The target was a bacterial thioredoxin family protein: MPPTVELLLWSGCPSHERAREQLAGVMAELGLDPASVTERAVESDEEAGRLGFVGSPTVLVDGRDAVDSAGAPAALTCRLYRRRDGSPSPLPDTEDLREALARAIDSEGDSQ

The starting binder was a nanobody, numbered sequentially along its chain: DVQLVESGGGLVQAGGSLRLSCAASGFTISDYSTYWGRQAPGKGREWVSGIYADGDTKYYADSVKGRFTISRDNAKNTLYLQMNNLKPEDTALYYCARGDKGRNLLAYWGQGTQVTVSS

Predicted starting complex, target first:
């Protein structure tokens, strides 16, 4: 079974289009259908707490954050990622995202 | 039977343009999201562009944004990729793909059409 992929977004942040495009590209290159992504709008503190949402954008792979949040608290905020070259970004490092999705695919294959 | 057949590739000089076609059969193209990818010799597959079933949601890889345009003609059941300002690094086998409903996978692929950009 392919992994379930969700994209959590808060309307207060820019970069949603870029996040969608990044995720779609990584998924397609791994053979996953980008149209299968479920988008969720997170628009209240109560939702953020319930979902463990640490900021926009967040990608969940099989219900788990694709990139380690290092214990960040849930909040309606814009997430800051650190790319592998050390620079800050509103988006996860593409290779970190690819590796998270690839691990989920390999785990599905191993369970067969 | 689901088939995707690409055409329109060829040899073109840098700065030139080509329009690729992907003729779909065995399904209605407007019911699915469809995609263009490419593969250069000795490299992995690279995603290029996609268009969602609604026909309005389109997205592009950064390397082609502003130069390539995805579109489709529902009456002809055909997906297109208009490629402008071509560069030698655009040289690749270009293929189209469709998802497999309910399985979240890209499951149908064409054979591809070769694009070669000379300097």
């Amino acid at each position: 079974m392919p992994p379930t992929v969700e994209l959590l977004l808060w309307s207060g942040c820019p970069s949603h289009e870029r996040a969608r495009e990044q995720l779609a590209g990584v998924m397609a290159e791994l053979g996953l259908d980008p149209a299968s992504v479920t988008e969720r709008a997170v628009e209240s503190d109560e939702e953020a707490g319930r979902l463990g949402f640490v900021g926009s954008p967040t990608v969940l792979v099989d219900g788990r954050d694709a990139v380690d949040s290092a214990g960040a608290p849930a909040a309606l905020t814009c997430r800051l990622y650190r790319r592998r070259d050390g620079s800050p970004s509103p988006l996860p490092d593409t290779e970190d995202l690819r590796e998270a999705l690839a691990r989920a695919i390999d785990s599905e294959g191993d369970s067969q | 039977d689901v088939q995707l057949v690409e055409s329109g590739g060829g040899l073109v000089q840098a700065g030139g343009s080509l329009r690729l076609s992907c003729a779909a059969s065995g399904f209605t193209i407007s019911d699915y999201s469809t995609y263009w990818g490419r593969q250069a010799p000795g490299k992995g597959r690279e995603w290029v562009s996609g268009i969602y079933a609604d026909g309005d949601t389109k997205y592009y890889a950064d390397s082609v944004k502003g130069r390539f345009t995805i579109s489709r003609d529902n009456a002809k059941n055909t997906l297109y990729l208009q490629m402008n300002n071509l560069k030698p690094e655009d040289t690749a086998l270009y293929y189209c793909a469709r998802g497999d409903k309910g399985r979240n996978l890209l499951a149908y692929w064409g054979q591809g059409t070769q694009v070669t950009v000379s300097s």

All structures and binding changes described here were predicted by computation, not observed in experiments.

## Mutant 1

Asn104Gly and Leu106Met, both in the binder's CDR3, caused a large predicted loss of affinity against the starting baseline. Asn104 had rested against target Pro2 and Ser36, and Leu106 against Ala28, Gly31 and Asp33. Their backbones had hydrogen-bonded to the target backbone at Asp33 and Gly31, respectively. The mutant could not be placed reliably, leaving the cause open.

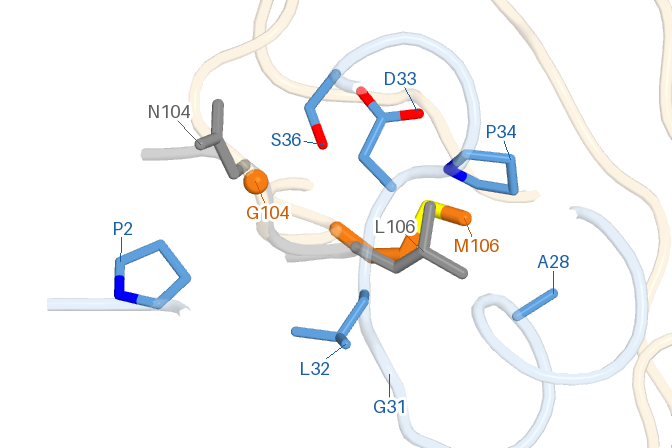
Leu106Met and Asn104Gly near target Pro2, Gly31 and Asp33, with old side chains gray, new ones orange and target residues blue. Throughout, dashed lines are the polar contacts of just the one model drawn; a bond that most other predictions lack is treated as absent in the text.

## Mutant 2

With Tyr52Asn and Asn104Gly, predicted affinity rose, and the pair entered the baseline. CDR2 position 52 gave up its contact with target Ala35. Gly104 shed the asparagine's packing but kept the backbone bond to target Asp33. Binder Asp62 also no longer lay near target Glu21, possibly easing repulsion. The tolerance of glycine here cast suspicion on Leu106Met in mutant 1.

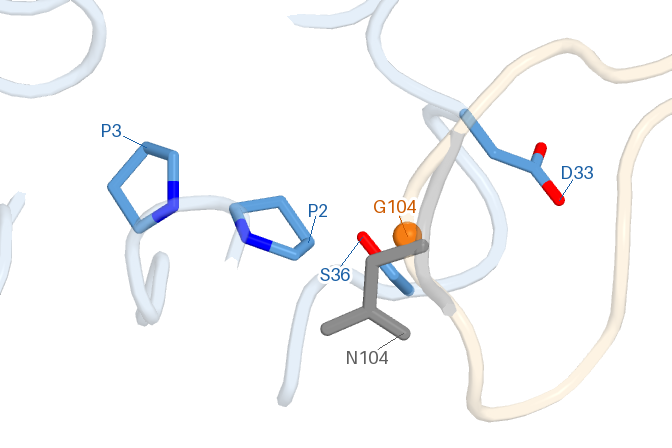
Asn104Gly beside target Pro2, Asp33 and Ser36.

## Mutant 3

Predicted affinity fell sharply with Arg103Tyr, Gly104His, Leu105Tyr and Leu106Asn. This CDR3 stretch had covered target Pro2 and bonded to the loop containing Gly31 and Asp33. No dependable complex emerged, though a polar asparagine would plausibly replace leucine's hydrophobic packing poorly.

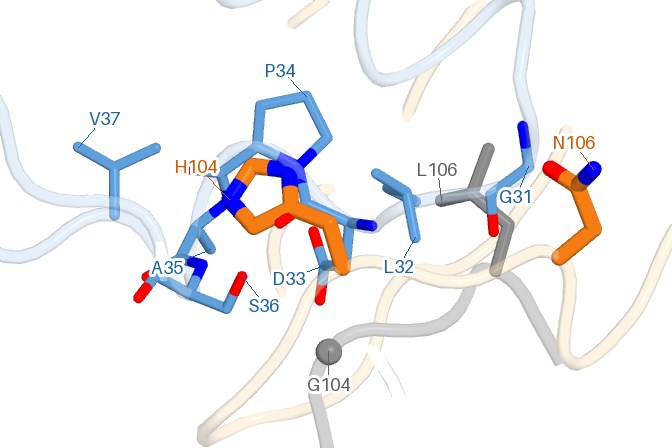
Gly104His and Leu106Asn overlaid on the baseline pose, near target Gly31 and Asp33.

## Mutant 4

Gly104Ser with Leu106Ile gave a large predicted loss. Both positions had supplied backbone bonds to the target loop. Serine restricts the backbone more than glycine, and isoleucine branches closer to it than leucine, but without a reliable structure neither could be blamed.

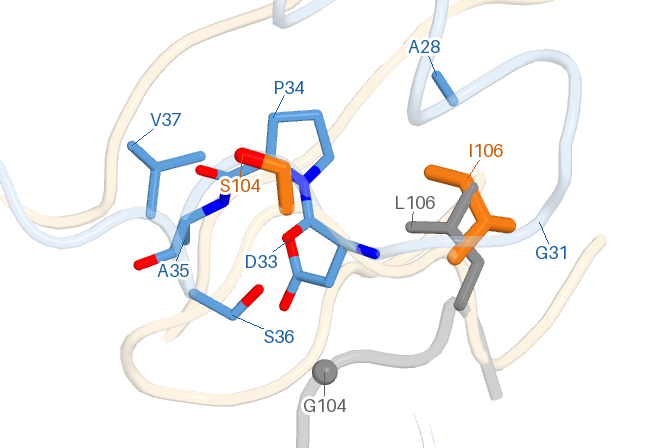
Leu106Ile and Gly104Ser on the baseline pose, with target Ala28, Gly31 and Asp33.

## Mutant 5

Gly104Lys and Leu106His lowered predicted affinity steeply. The binding geometry was unresolved. Histidine's polar ring may have been ill suited to the shallow surface at target Ala28 and Gly31, where leucine had lain, though the lysine could also have contributed.

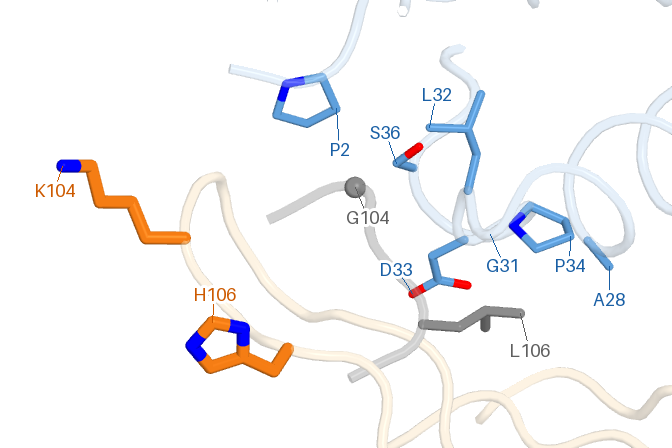
Leu106His and Gly104Lys superimposed on the baseline pose, near target Pro2, Ala28 and Gly31.

## Mutant 6

Arg103Tyr and Gly104Ile produced a large predicted loss. Arg103 had only grazed target Pro2, and Gly104 had bonded to Asp33 through its backbone. Those contacts did not explain why the mutant, with Leu106 intact, lacked a well-defined pose.

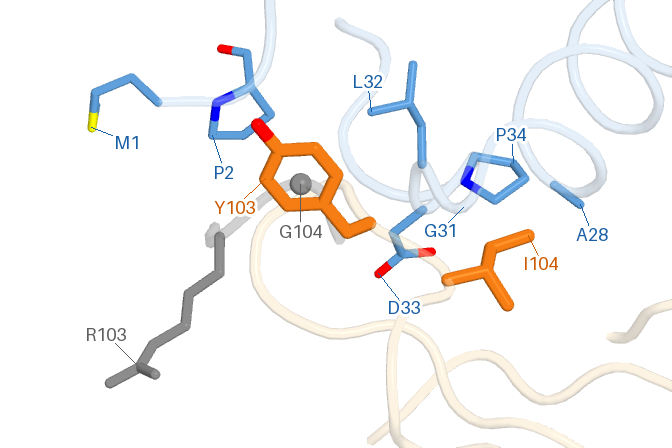
Gly104Ile and Arg103Tyr on the baseline pose, beside target Pro2 and Asp33.

## Mutant 7

Tyr59His, Gly99Ala, Gly104Ala and Leu106Phe sent predicted affinity far below the baseline. Tyr59 in CDR2 had leaned on Arg20, Glu21 and Ala24 of the target helix, while the three CDR3 residues met the adjoining loop around Asp33. With both regions altered and no trustworthy complex, the damage could not be localized.

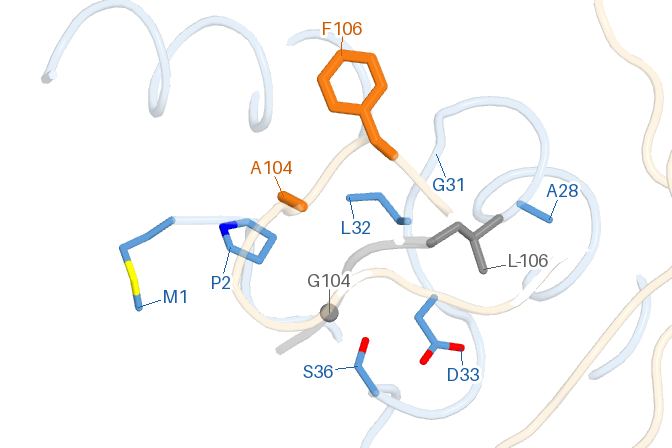
Leu106Phe and Gly104Ala overlaid on the baseline pose, near target Ala28, Gly31 and Asp33.

## Mutant 8

Asp56Ser and Leu106Ile left predicted affinity essentially unchanged and were not retained. CDR2 position 56 made no stable contact in either form. Ile106 preserved leucine's packing and backbone bond and also reached target Leu32, while binder Tyr35 lost its hydrogen bond to the backbone of target Ala35. Isoleucine thus appeared acceptable, pointing to Gly104Ser as the likelier problem in mutant 4.

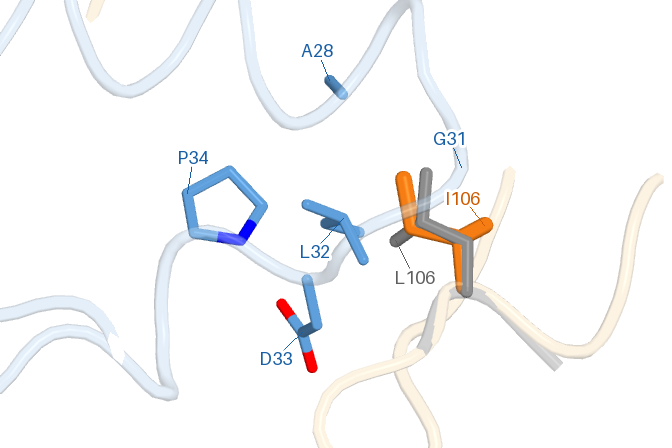
Leu106Ile among target Ala28, Gly31, Leu32 and Asp33.

## Mutant 9

Lys101Thr and Ala107Asp brought a predicted gain and were carried forward. Lys101 had made no lasting contact, whereas Thr101 hydrogen-bonded to target Asp33 through both backbone and side chain and nestled against Ala35 and Ser36. Position 107 remained uninvolved.

Elsewhere, binder Ser33 gained a hydrogen bond to target Asp33, and binder Lys65 a salt bridge to target Glu17. Against this, binder Tyr59 withdrew from target Arg20 and Glu21, and binder Asp62 again approached Glu21. Short hydroxyl side chains make good partners for a carboxylate, so the richer network around Asp33 probably drove the gain, although the threonine was not tested alone.

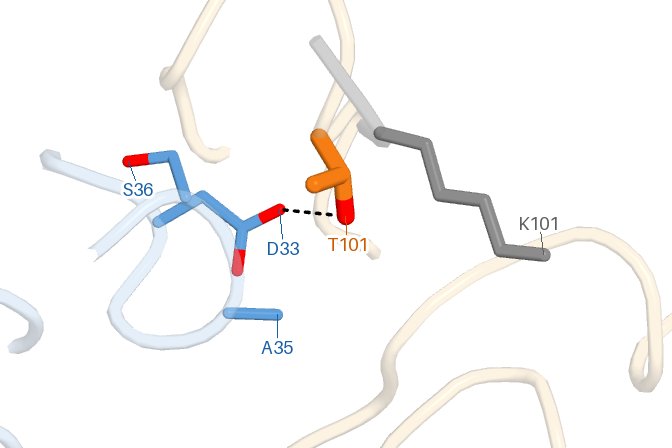
Lys101Thr beside target Asp33, Ala35 and Ser36.

## Mutant 10

Predicted affinity fell heavily with Leu105Asp and Leu106Val. Leu105 had covered target Pro2, and Leu106 had spanned Ala28 and Gly31 through Asp33. No convincing pose remained. A carboxylate is a poor match for proline's nonpolar ring, and valine may have been too short to replace leucine.

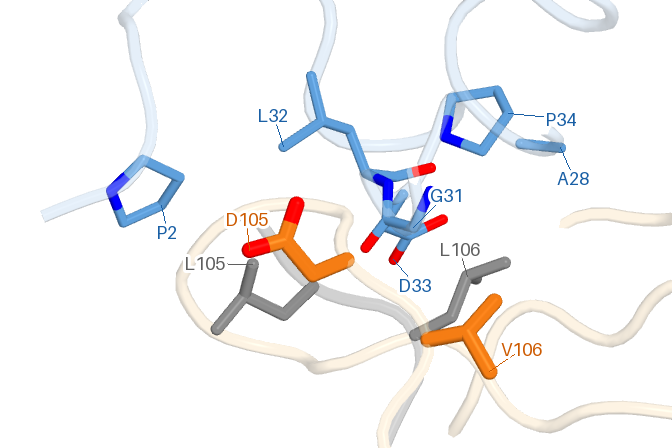
Leu106Val and Leu105Asp on the baseline pose, with target Pro2, Ala28 and Leu32.

## Mutant 11

Asp100Arg, Thr101Lys, Gly104Tyr and Leu105Thr led to a large predicted loss. The first three positions had all met target Asp33, Asp100 only marginally. The new arrangement was uncertain, but removing the Thr101 hydroxyl and shortening the side chain over target Pro2 were both plausible costs.

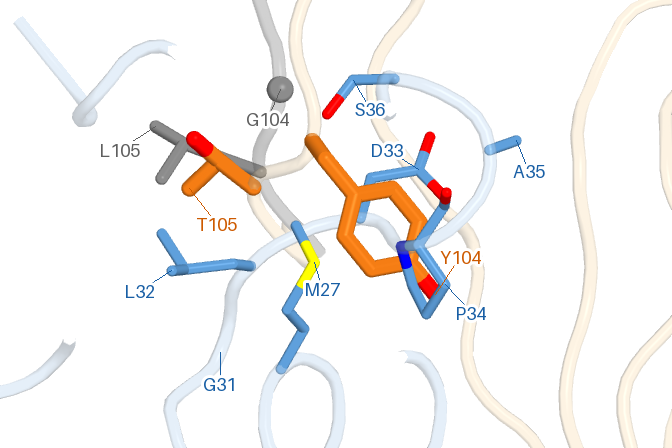
Gly104Tyr and Leu105Thr superimposed on the baseline pose, near target Gly31, Asp33 and Ser36.

## Mutant 12

Combining Tyr35Arg with Thr101Lys made predicted affinity fall steeply. Tyr35 in CDR1 had lain against target Asp33 and Pro34 and hydrogen-bonded to Asp33 and the Ala35 backbone. Earlier designs had docked with Lys101, whereas this one did not dock reliably, suggesting that flexible arginine could not replace the tyrosine's ring and hydroxyl.

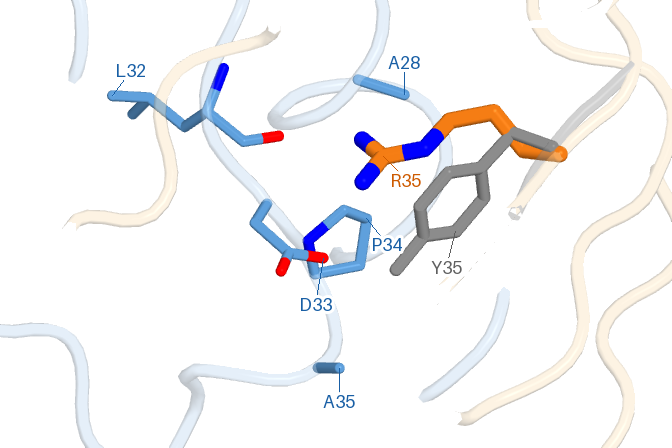
Tyr35Arg on the baseline pose, beside target Asp33, Pro34 and Ala35.

## Mutant 13

Tyr59His, Thr101Val, Gly104Thr and Leu106Trp incurred a large predicted loss. Valine resembles threonine in shape but lacks the hydroxyl that had bonded to target Asp33, and tryptophan may have crowded the leucine's site. Tyr59 had touched target Ala24. No reliable structure was available to separate these effects.

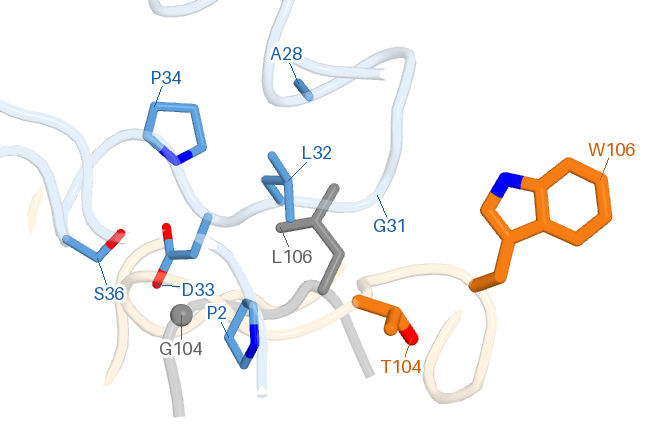
Leu106Trp and Gly104Thr overlaid on the baseline pose, near target Ala28, Leu32 and Asp33.

## Mutant 14

With Leu105Val and Leu106Phe, predicted affinity fell far below the baseline. Val105 still met target Pro2, and Phe106 kept leucine's contacts while adding Pro34. However, the backbone of framework Trp47 lost its hydrogen bond to target Glu29. The larger ring may have shifted the fit, though the contacts hardly explained so great a loss. Touching more residues did not mean fitting better.

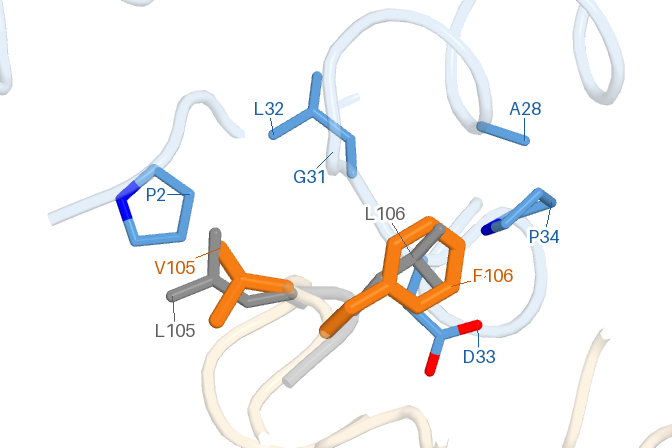
Leu106Phe and Leu105Val with target Pro2, Ala28 and Pro34.

## Mutant 15

Tyr35Thr and Asp100Lys resulted in a large predicted loss, with no well-defined complex. Asp100 had merely brushed target Asp33, while Tyr35 had engaged Asp33, Pro34 and Ala35. Threonine retains a hydroxyl but probably lacked the reach to do the same.

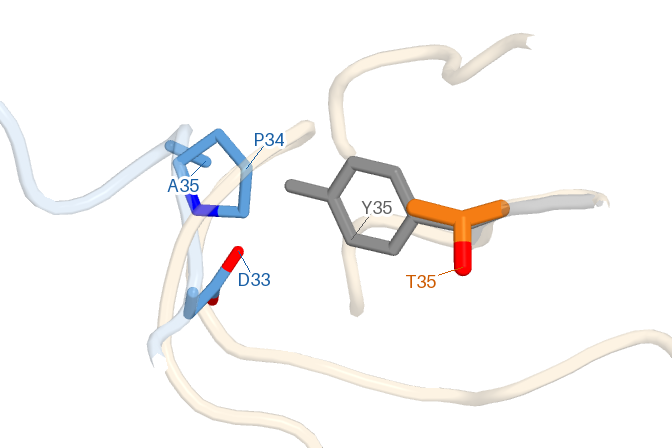
Tyr35Thr on the baseline pose, near target Asp33, Pro34 and Ala35.

## Mutant 16

Ser33Ala and Leu105Arg cut predicted affinity severely. The first removed a CDR1 hydroxyl that had bonded to target Asp33, and the second put a charge where leucine had covered target Pro2. Either could have mattered, and the mutant's placement was uncertain.

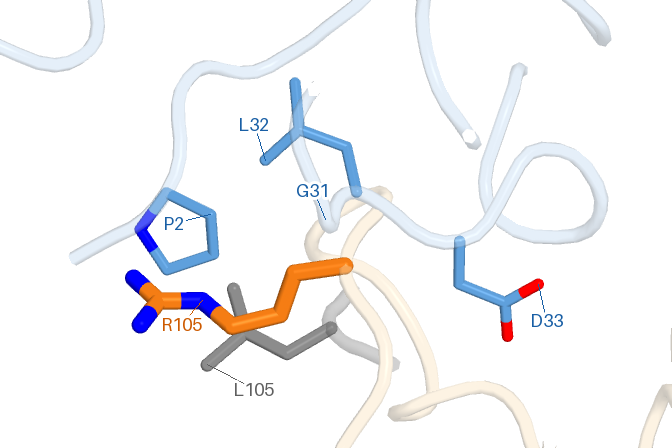
Leu105Arg overlaid on the baseline pose, beside target Pro2 and Asp33.

## Mutant 17

Ile29Phe, Asp56Ser, Gly102Arg and Gly104Arg raised predicted affinity, and all four joined the baseline. Only Arg104 contacted the target steadily. It kept glycine's backbone bond to target Asp33, added hydrogen bonds to the backbones of Pro2 and Pro3, and lay along Pro2, Pro3, Thr4 and Ser36. Binder Lys65 gained packing against target Glu21, while binder Trp47 lost its contacts with Glu29.

Arginine's long stem and hydrogen-bonding tip offered the likeliest explanation, although the other substitutions may have helped indirectly. Position 104 evidently could accommodate a large side chain, so the earlier losses did not reflect a strict need for glycine.

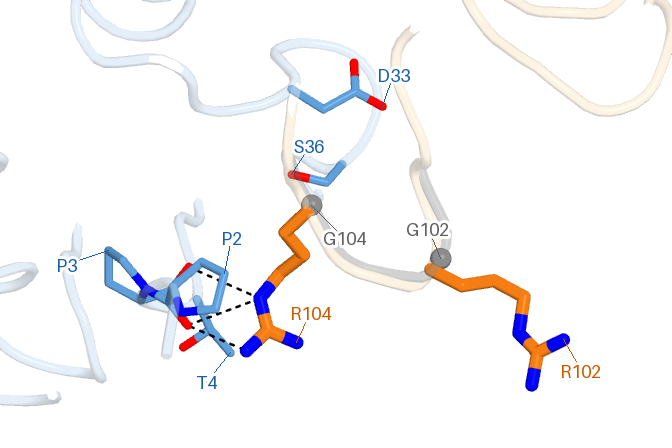
Gly104Arg and Gly102Arg with target Pro2, Pro3, Thr4, Asp33 and Ser36.

## Mutant 18

Ser33Thr, Thr101Ile, Arg103Lys and Leu105Tyr gave a large predicted loss. Binder Ser33 and Thr101 had both bonded to target Asp33, while Leu105 and, faintly, Arg103 had touched Pro2. Isoleucine's lack of a hydroxyl was one possible cause, but no dependable pose confirmed it.

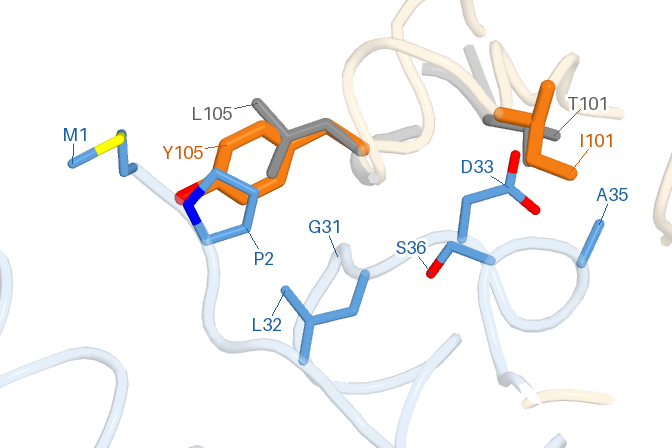
Leu105Tyr and Thr101Ile near target Pro2, Asp33 and Ser36.

## Mutant 19

After Asn52Phe, Thr101Asp, Arg103Ser and Arg104Gly, predicted affinity fell sharply. Asn52 and Arg103 had been peripheral. The mutant could not be positioned with confidence, but Asp101 would be expected to repel target Asp33, and glycine removed the side chain that had reached target Pro2 through Thr4.

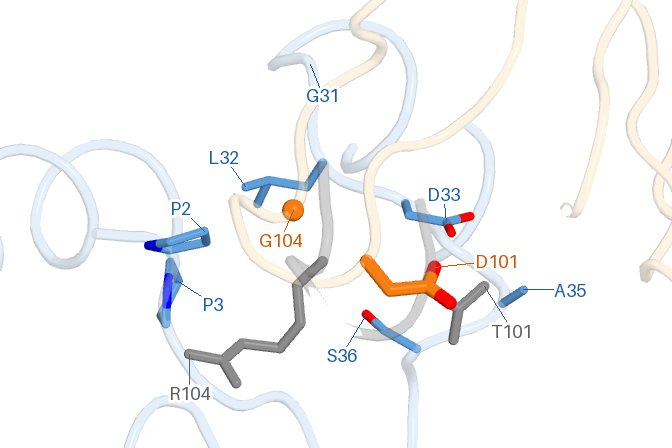
Arg104Gly and Thr101Asp on the baseline pose, with target Pro2, Pro3 and Asp33.

## The resulting design

Mutant 17 was the best design, with predicted affinity far above the start. It carried Ile29Phe, Tyr52Asn, Asp56Ser, Lys101Thr, Gly102Arg, Asn104Arg and Ala107Asp.

Its sequence was: DVQLVESGGGLVQAGGSLRLSCAASGFTFSDYSTYWGRQAPGKGREWVSGINADGSTKYYADSVKGRFTISRDNAKNTLYLQMNNLKPEDTALYYCARGDTRRRLLDYWGQGTQVTVSS

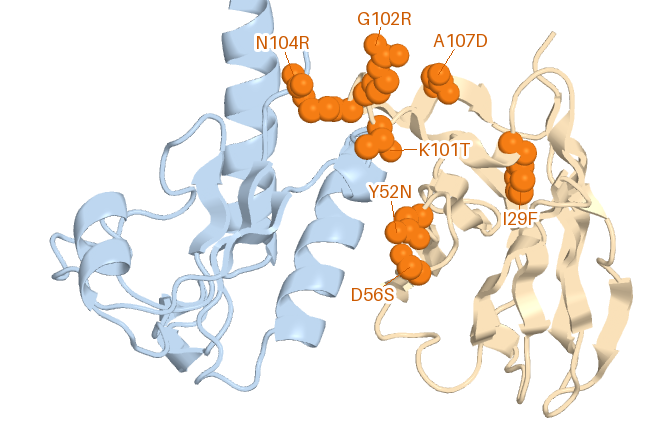
The final complex, with the target pale blue, the binder pale orange and side chains that differ from the start as orange spheres.

The predictions favored surrounding target Asp33 with hydroxyl groups from binder Ser33, Tyr35 and Thr101, while the backbone at positions 104 and 106 paired with the target loop. They favored arginine at 104 to reach the target's N-terminal backbone, leucine at 105 over Pro2, and leucine at 106 against Ala28 and Gly31, with isoleucine apparently tolerated there. Along the target helix, binder Trp47 and Tyr59 supplied aromatic packing, and Lys65 countered target Glu17 and Glu21, though none was tested in isolation.

Because substitutions always came in groups, the warnings were less specific. The predictions disfavored combinations that removed hydroxyls around target Asp33, replaced binder Tyr35, charged position 105, or gave position 106 a polar, aromatic, unbranched or shorter side chain.